# Designing a nanobody against signal peptidase I

Target, signal peptidase I from Herbaspirillum huttiense (possibly a single domain): MYLVKIDNSFRPQRGEVVAFKAPHGLMLPQFDGKIIAKLVAGVPGDRVLIKNDRAYVNGQFIGELILNGKLGKSPGAFDRDEIVPEGKLFVIGTLPRSYDGRYWGFLNQDVLIGHVTPLL

Starting nanobody: EVQLVESGGGLVQPGGSLRLSCAASGVTSDFNIMGWFRQAPGKGREFVATHLRYYAIERTNYADSVKGRFTISRDNAGNSVYLQMNSLRAEDTAVYYCLFSPRPEFILNPGYSYWGQGTQVTVSS

Co-folded model of the target and the binder:
Amino acid sequence: MYLVKIDNSFRPQRGEVVAFKAPHGLMLPQFDGKIIAKLVAGVPGDRVLIKNDRAYVNGQFIGELILNGKLGKSPGAFDRDEIVPEGKLFVIGTLPRSYDGRYWGFLNQDVLIGHVTPLL
Amino acid sequence: EVQLVESGGGLVQPGGSLRLSCAASGVTSDFNIMGWFRQAPGKGREFVATHLRYYAIERTNYADSVKGRFTISRDNAGNSVYLQMNSLRAEDTAVYYCLFSPRPEFILNPGYSYWGQGTQVTVSS
């Protein structure tokens, strides 16, 4: 695993991969305390729209929601139209079945360990 | 299986330019990271530039040593990546390796990234 530590002046941008330790209660219990990497799809000020189980950032499609049944939720249960607040990020995984911000909302930036770069 | 074919290396004078190309075959998804690393004689492989594409999300990253001089780009189909290298210096002399990772999260896991065989860039008077 190759990480660059986030400094206090770091502002995550769309398209960066960030690492965080899964906060207690945010994800499934088996992930509590584990290092999780996700793609930043939205930053403060971006519009996140979830409608008809499709996710959009600033009007552009970024993937479907396919976990409703597994989570015991009906279609449209995660529908929302929100602006990413200051201090938060909208993060997603690139696997189709990723459990991420599409389902649990925005990630607090102060839980970030760093951003993932190909530092080899 | 993904295969990468690099081209465009060569000998150039300081201040000159070169354009590297890397074509990926065997790719089943447009959603990936492609980019370039380089290795000078006697040194470890170092990051040069990457381009991420996932739906409408696109991002380039550059090593500080090449910012303002190198530009990474992709063709419209997204299976080829290019590195335009301007204002070349002797310290840019290295073997340049193309990188492909099928998903952004996989770039942390060396076993999931694909590498080209490398193309030599030599900057000399």

The target site combines hydrophobic strand residues (Val17, Leu39, Ile62, Pro118), charged Glu16 and Lys38, and a loop carrying Thr94 and Leu95. The nanobody meets it with its CDR2 and CDR3 loops and part of its framework.

Every structure and binding outcome here is computed, and none is measured. Each candidate mutates the template, the best design so far. Numbering is sequential along each chain, not an antibody scheme, and residues are the nanobody's unless marked as the target's.

## Candidate 1

Problem: What do Y55R in CDR2 and P104V and I107L in CDR3 do?

Solution: Predicted affinity is about unchanged, so the template stays. Arg55 adds a hydrogen bond to the target's Ile62 backbone, Val104 adds one to target Thr94, and Leu107 trades target Pro118 for Tyr2, Val17 and Val116. These richer contacts do not explain the tie.

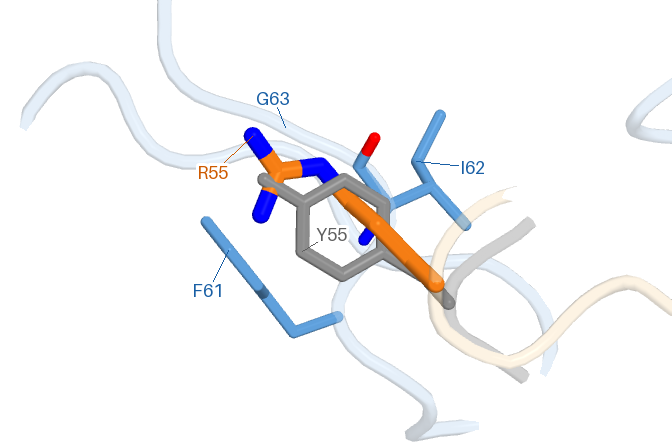
Y55R beside target Phe61, Ile62 and Gly63, with the old side chain gray, the new orange and the target blue. Throughout, dashed lines are the polar contacts of just the one model drawn; some don't hold up in repeat predictions, and the text doesn't count them.

## Candidate 2

Problem: How do Y55T and E58P in CDR2 fare with R103L in CDR3?

Solution: The candidate greatly underperforms in silico. The model cannot place it reliably, leaving its contacts unknown. Losing Tyr55's ring against target Phe61, losing Arg103 beside target Thr94, or constraining CDR2 with proline could each contribute.

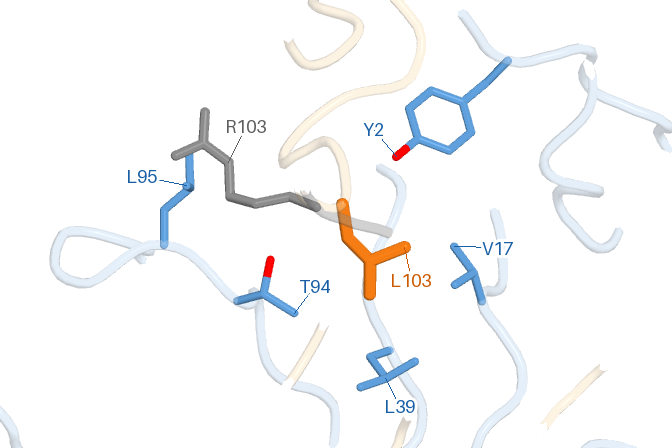
R103L with target Thr94 and Leu95.

## Candidate 3

Problem: What follows from Y54F, Y55Q and A56S, all in CDR2?

Solution: Binding is far less likely, by the model, and no trustworthy complex emerges. In the template, Tyr54 and Tyr55 cover target Leu39, Ile92, Phe61 and Ile62. Polar glutamine may suit that greasy surface poorly, but no mutation is isolated.

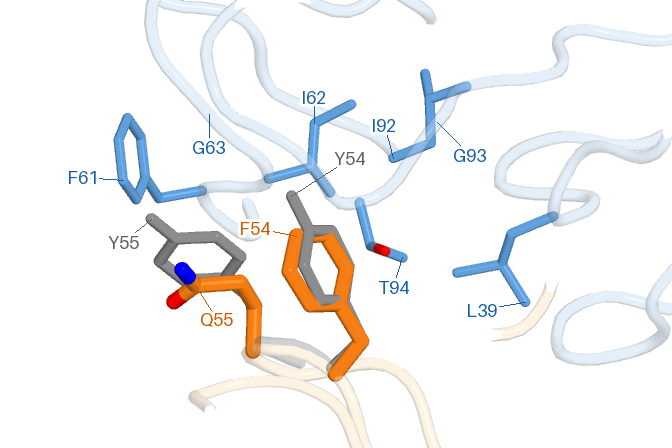
Y54F and Y55Q with target Leu39, Phe61, Ile62 and Ile92.

## Candidate 4

Problem: What happens when CDR3 takes R103H, P104V and I107L?

Solution: Predicted affinity increases sharply, and this becomes the template. Where arginine only rests against target Thr94, His103 hydrogen-bonds to its side chain and backbone. Val104 reaches target Val17, Lys38 and Leu39 and forms a backbone hydrogen bond to target Thr94, plausibly through the NH that proline lacks. Leu107 adds target Val17. Candidate 1 shares these last two mutations, so the difference lies in gaining His103, keeping Tyr55, or both.

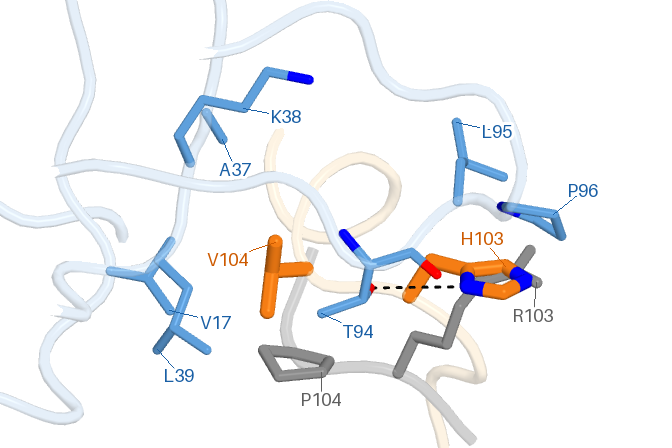
P104V and R103H beside target Val17, Lys38, Leu39 and Thr94.

## Candidate 5

Problem: How do A56I and I57V in CDR2 compare with the template?

Solution: A weaker binder is expected. Ile56 meets only target Gln60, as alanine does, while the shorter Val57 keeps target Leu39 but loses Ala41 and Ile62. That lost hydrophobic reach is a likely cost.

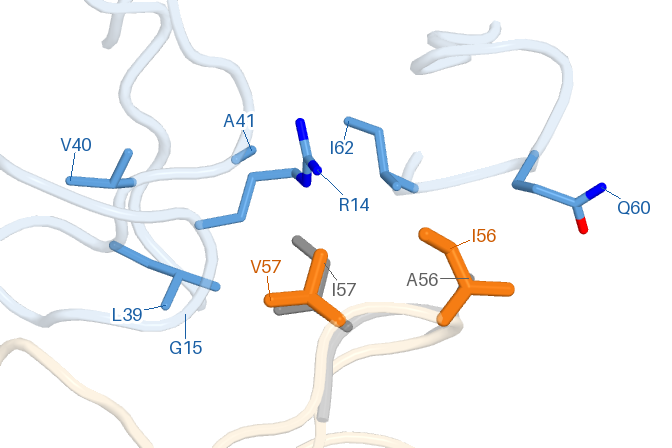
I57V and A56I near target Leu39, Ala41, Gln60 and Ile62.

## Candidate 6

Problem: What comes of D30G in CDR1 with S101A and F106Y in CDR3?

Solution: The candidate outperforms the template in silico and replaces it. Positions 30 and 101 have no lasting target contact before or after, and either ring at 106 lies against target Leu95. The contacts leave this gain unexplained.

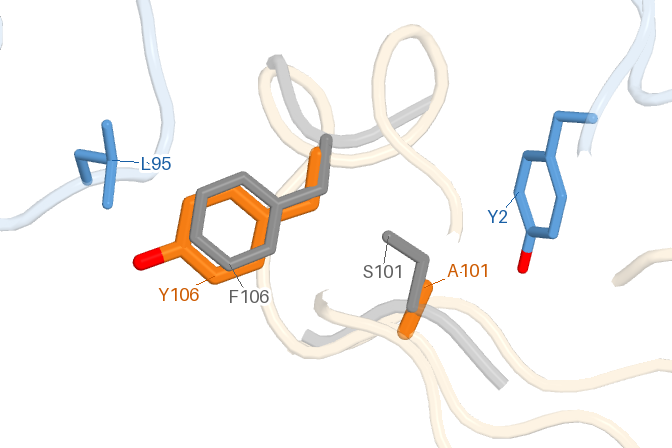
F106Y and S101A with target Tyr2 and Leu95.

## Candidate 7

Problem: What do R59G in CDR2 and L107D and P110L in CDR3 change?

Solution: Predicted affinity decreases steeply. Gly59 gives up arginine's salt bridge to target Glu16 and hydrogen bond to target Gln13. Asp107 leaves the target's Tyr2, Val17 and Val116, a hydrophobic patch probably unsuited to a charge. Leu110 retains target Tyr2 but loses Met1.

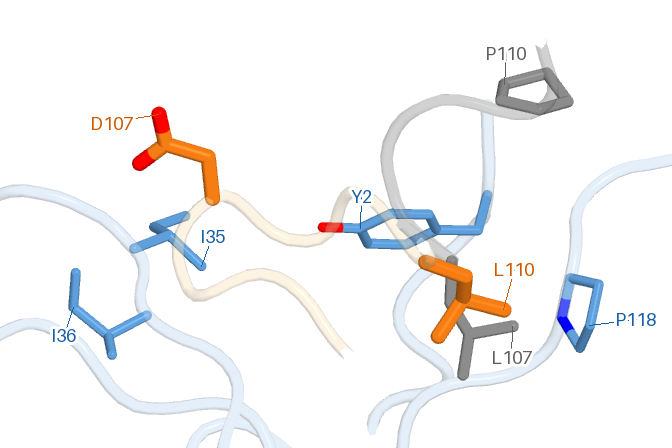
L107D and P110L near target Tyr2, Ile35 and Ile36, with the old binder laid onto the new pose.

## Candidate 8

Problem: How does Y55R in CDR2 combine with L99F and E105Y in CDR3?

Solution: This is expected to be a much weaker binder. Glu105 forms a salt bridge with target Lys38 and hydrogen bonds with target Thr94 and Leu95, whereas Tyr105 holds no stable contact. That is probably the main loss, although Arg55 also drops target Gly63. Position 99 stays off the interface.

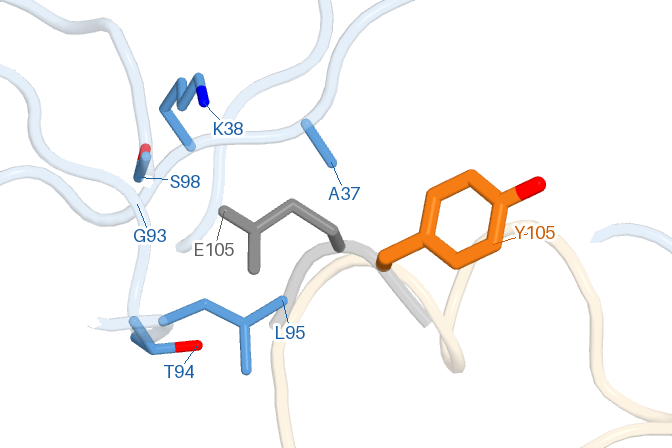
E105Y near target Lys38, Thr94 and Leu95.

## Candidate 9

Problem: What results from L52R and Y54K in CDR2 plus L99I in CDR3?

Solution: In silico, it underperforms by a wide margin. Arg52 leaves target Leu39 for Val17 and a hydrogen bond to the target's Gly15 backbone. Lys54 loses target Thr94, and position 99 remains unengaged. Positive charges probably sit poorly around hydrophobic target Leu39.

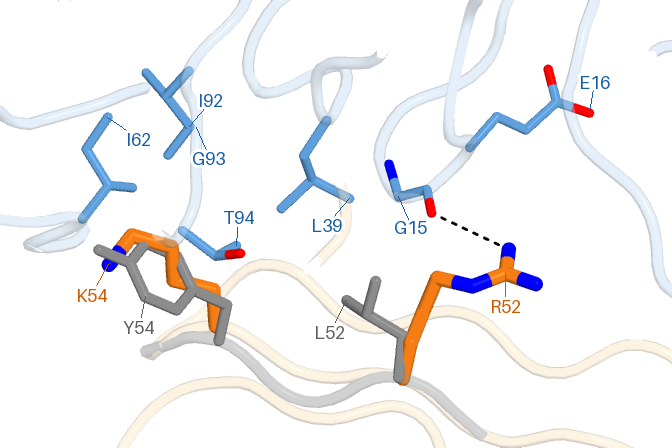
Y54K and L52R near target Gly15, Leu39 and Ile92.

## Candidate 10

Problem: What is the effect of E105D and S113H in CDR3?

Solution: A stronger binder is expected, and both mutations enter the template. Asp105 preserves the salt bridge to target Lys38 and the hydrogen bonds to target Thr94 and Leu95. His113 lies against target Tyr2, replacing serine's hydrogen bond. A shorter acid may lose less freedom on binding, or the ring contact may help; the two are not separated.

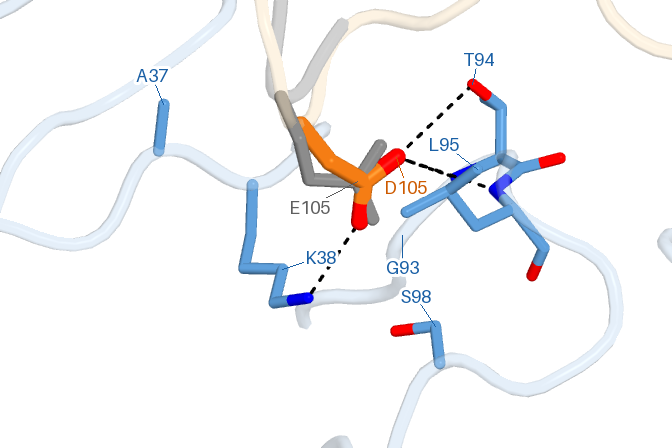
E105D beside target Lys38, Thr94 and Leu95.

## Candidate 11

Problem: How does CDR3 respond to L99E, V104H and L107M?

Solution: By the model, the candidate is much less likely to bind. His104 gains hydrogen bonds but abandons target Val17, Lys38 and Leu39. Glu99 loses target Tyr2, and Met107 loses target Val17. The added polar bonds apparently cannot repay the lost packing.

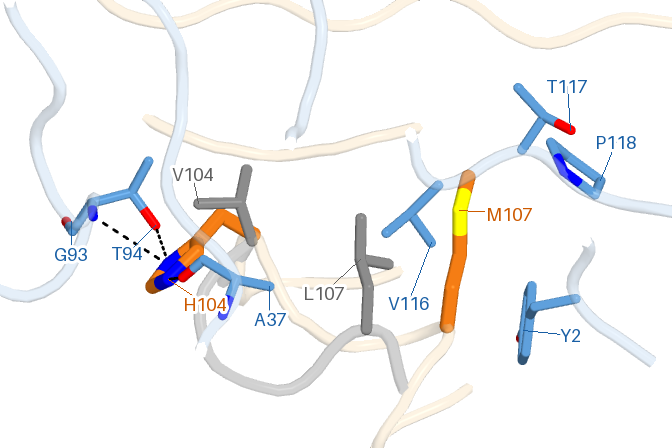
V104H and L107M near target Tyr2, Ala37, Thr94 and Val116.

## Candidate 12

Problem: Where do T50I, Y55G and R59T in CDR2 lead?

Solution: Predicted affinity decreases. Gly55 has no side chain to cover target Phe61, Ile62 and Gly63. Thr59 bonds to the target's Gly15 backbone but forfeits target Gln13 and Glu16. Either loss could matter, while position 50 only grazes the target in both designs.

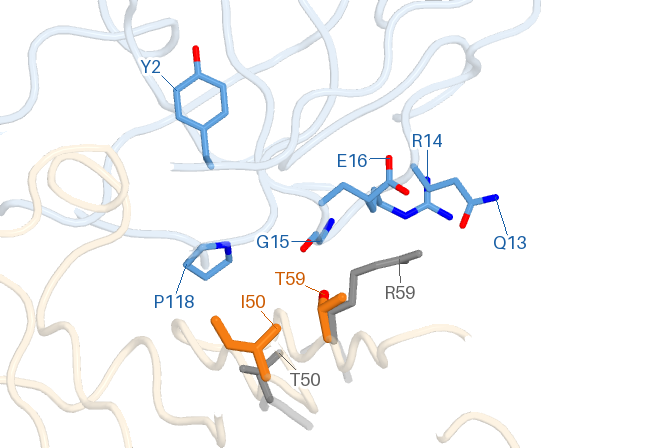
R59T and T50I near target Gln13, Gly15, Glu16 and Pro118.

## Candidate 13

Problem: What about I33R, A56R and L107I, one in each CDR?

Solution: The design underperforms heavily in silico. Arg33 merely brushes the target and Arg56 still meets target Gln60, so neither charge gains a salt bridge there. Ile107 exchanges target Tyr2 and Val17 for Ala37. Ile57 and Val104 both lose target Leu39, suggesting a wider disturbance.

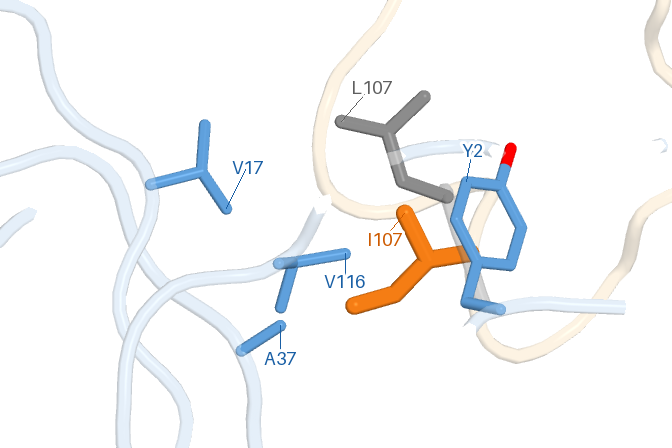
L107I near target Tyr2, Val17, Ala37 and Val116.

## Candidate 14

Problem: How do Y54F and Y55G in CDR2 fare with L107I in CDR3?

Solution: Binding is less likely, by the model. Phe54 keeps tyrosine's partners, but Gly55 loses the target's Phe61 strand and Ile107 retains only target Val116. New hydrogen bonds from Asn32 and Asp105 seem insufficient to compensate.

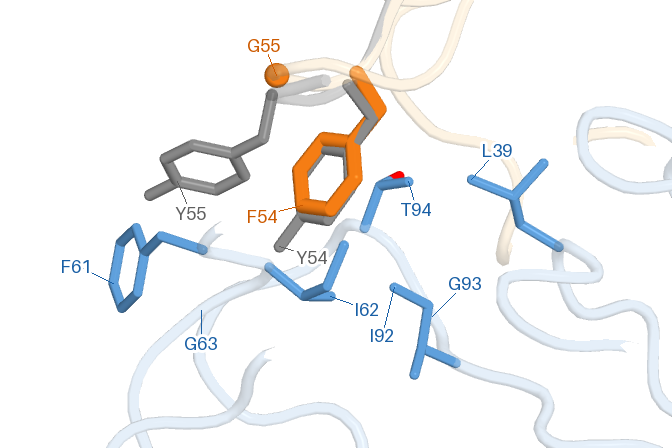
Y54F and Y55G near target Leu39, Phe61, Ile62 and Ile92.

## Candidate 15

Problem: What do V104F, D105Y and L107N do in CDR3?

Solution: Predicted affinity decreases greatly. Phe104 keeps valine's neighbours but loses the backbone hydrogen bond to target Thr94. Tyr105 touches target Leu95 without the acid's salt bridge or hydrogen bonds, and polar Asn107 leaves the hydrophobic patch. As in Candidate 8, removing the acid is a plausible cost.

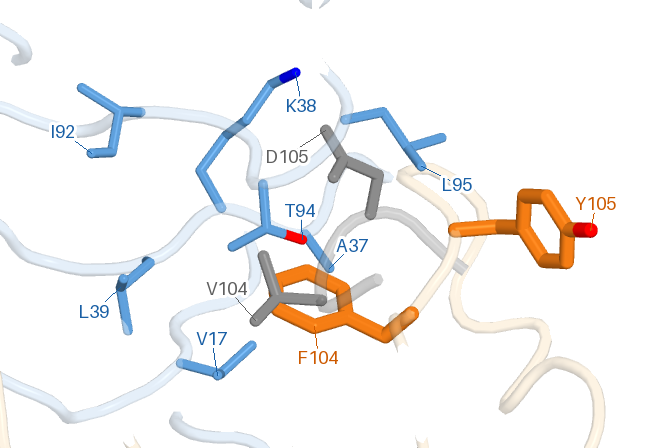
V104F and D105Y near target Val17, Lys38, Thr94 and Leu95.

## Candidate 16

Problem: What follows from Y55S in CDR2 with V104P and Y106F in CDR3?

Solution: A far weaker binder is expected. Pro104 loses target Lys38, Leu39 and the backbone bond to target Thr94. Ser55 hydrogen-bonds to the target's Phe61 backbone but covers less of that strand. Phe106 still meets target Leu95, so the contacts point toward the other two mutations.

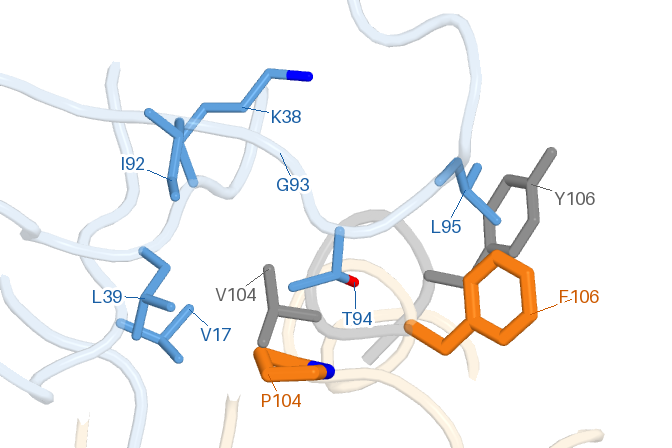
V104P and Y106F near target Lys38, Leu39, Thr94 and Leu95.

## What the target wants

The best design is Candidate 10, which far outperforms the start in silico and has a confidently predicted interface. It carries D30G, S101A, R103H, P104V, E105D, F106Y, I107L and S113H.

Final nanobody: EVQLVESGGGLVQPGGSLRLSCAASGVTSGFNIMGWFRQAPGKGREFVATHLRYYAIERTNYADSVKGRFTISRDNAGNSVYLQMNSLRAEDTAVYYCLFAPHVDYLLNPGYHYWGQGTQVTVSS

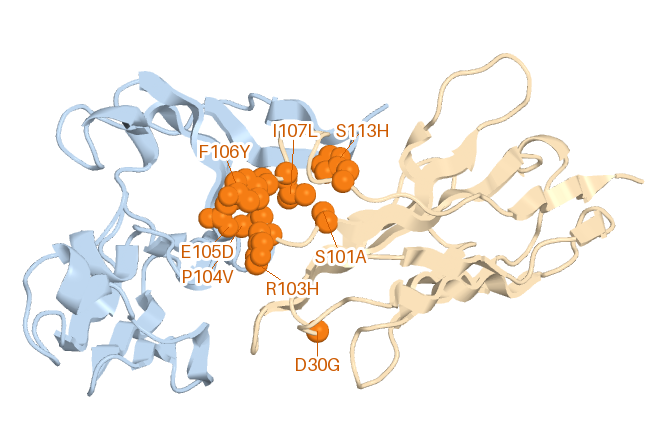
The final complex, target pale blue and binder pale orange, with side chains that differ from the start as orange spheres.

Because mutations come in groups, preferences at single positions are inferences. In CDR3, the predictions favor histidine at 103 to hydrogen-bond with target Thr94, and valine at 104 for compact packing and a backbone hydrogen bond. They favor an acid at 105 facing target Lys38, and leucine at 107 against target Tyr2, Val17 and Val116.

In CDR2, they favor hydrophobic Leu52 and Ile57 with aromatic Tyr54 and Tyr55 across target Leu39, Phe61 and Ile62, plus Arg59 paired with target Glu16.

The predictions argue against adding charge over the hydrophobic patches, shrinking 55 or 57, removing the charge at 59 or 105, and placing proline or a bulky ring at 104.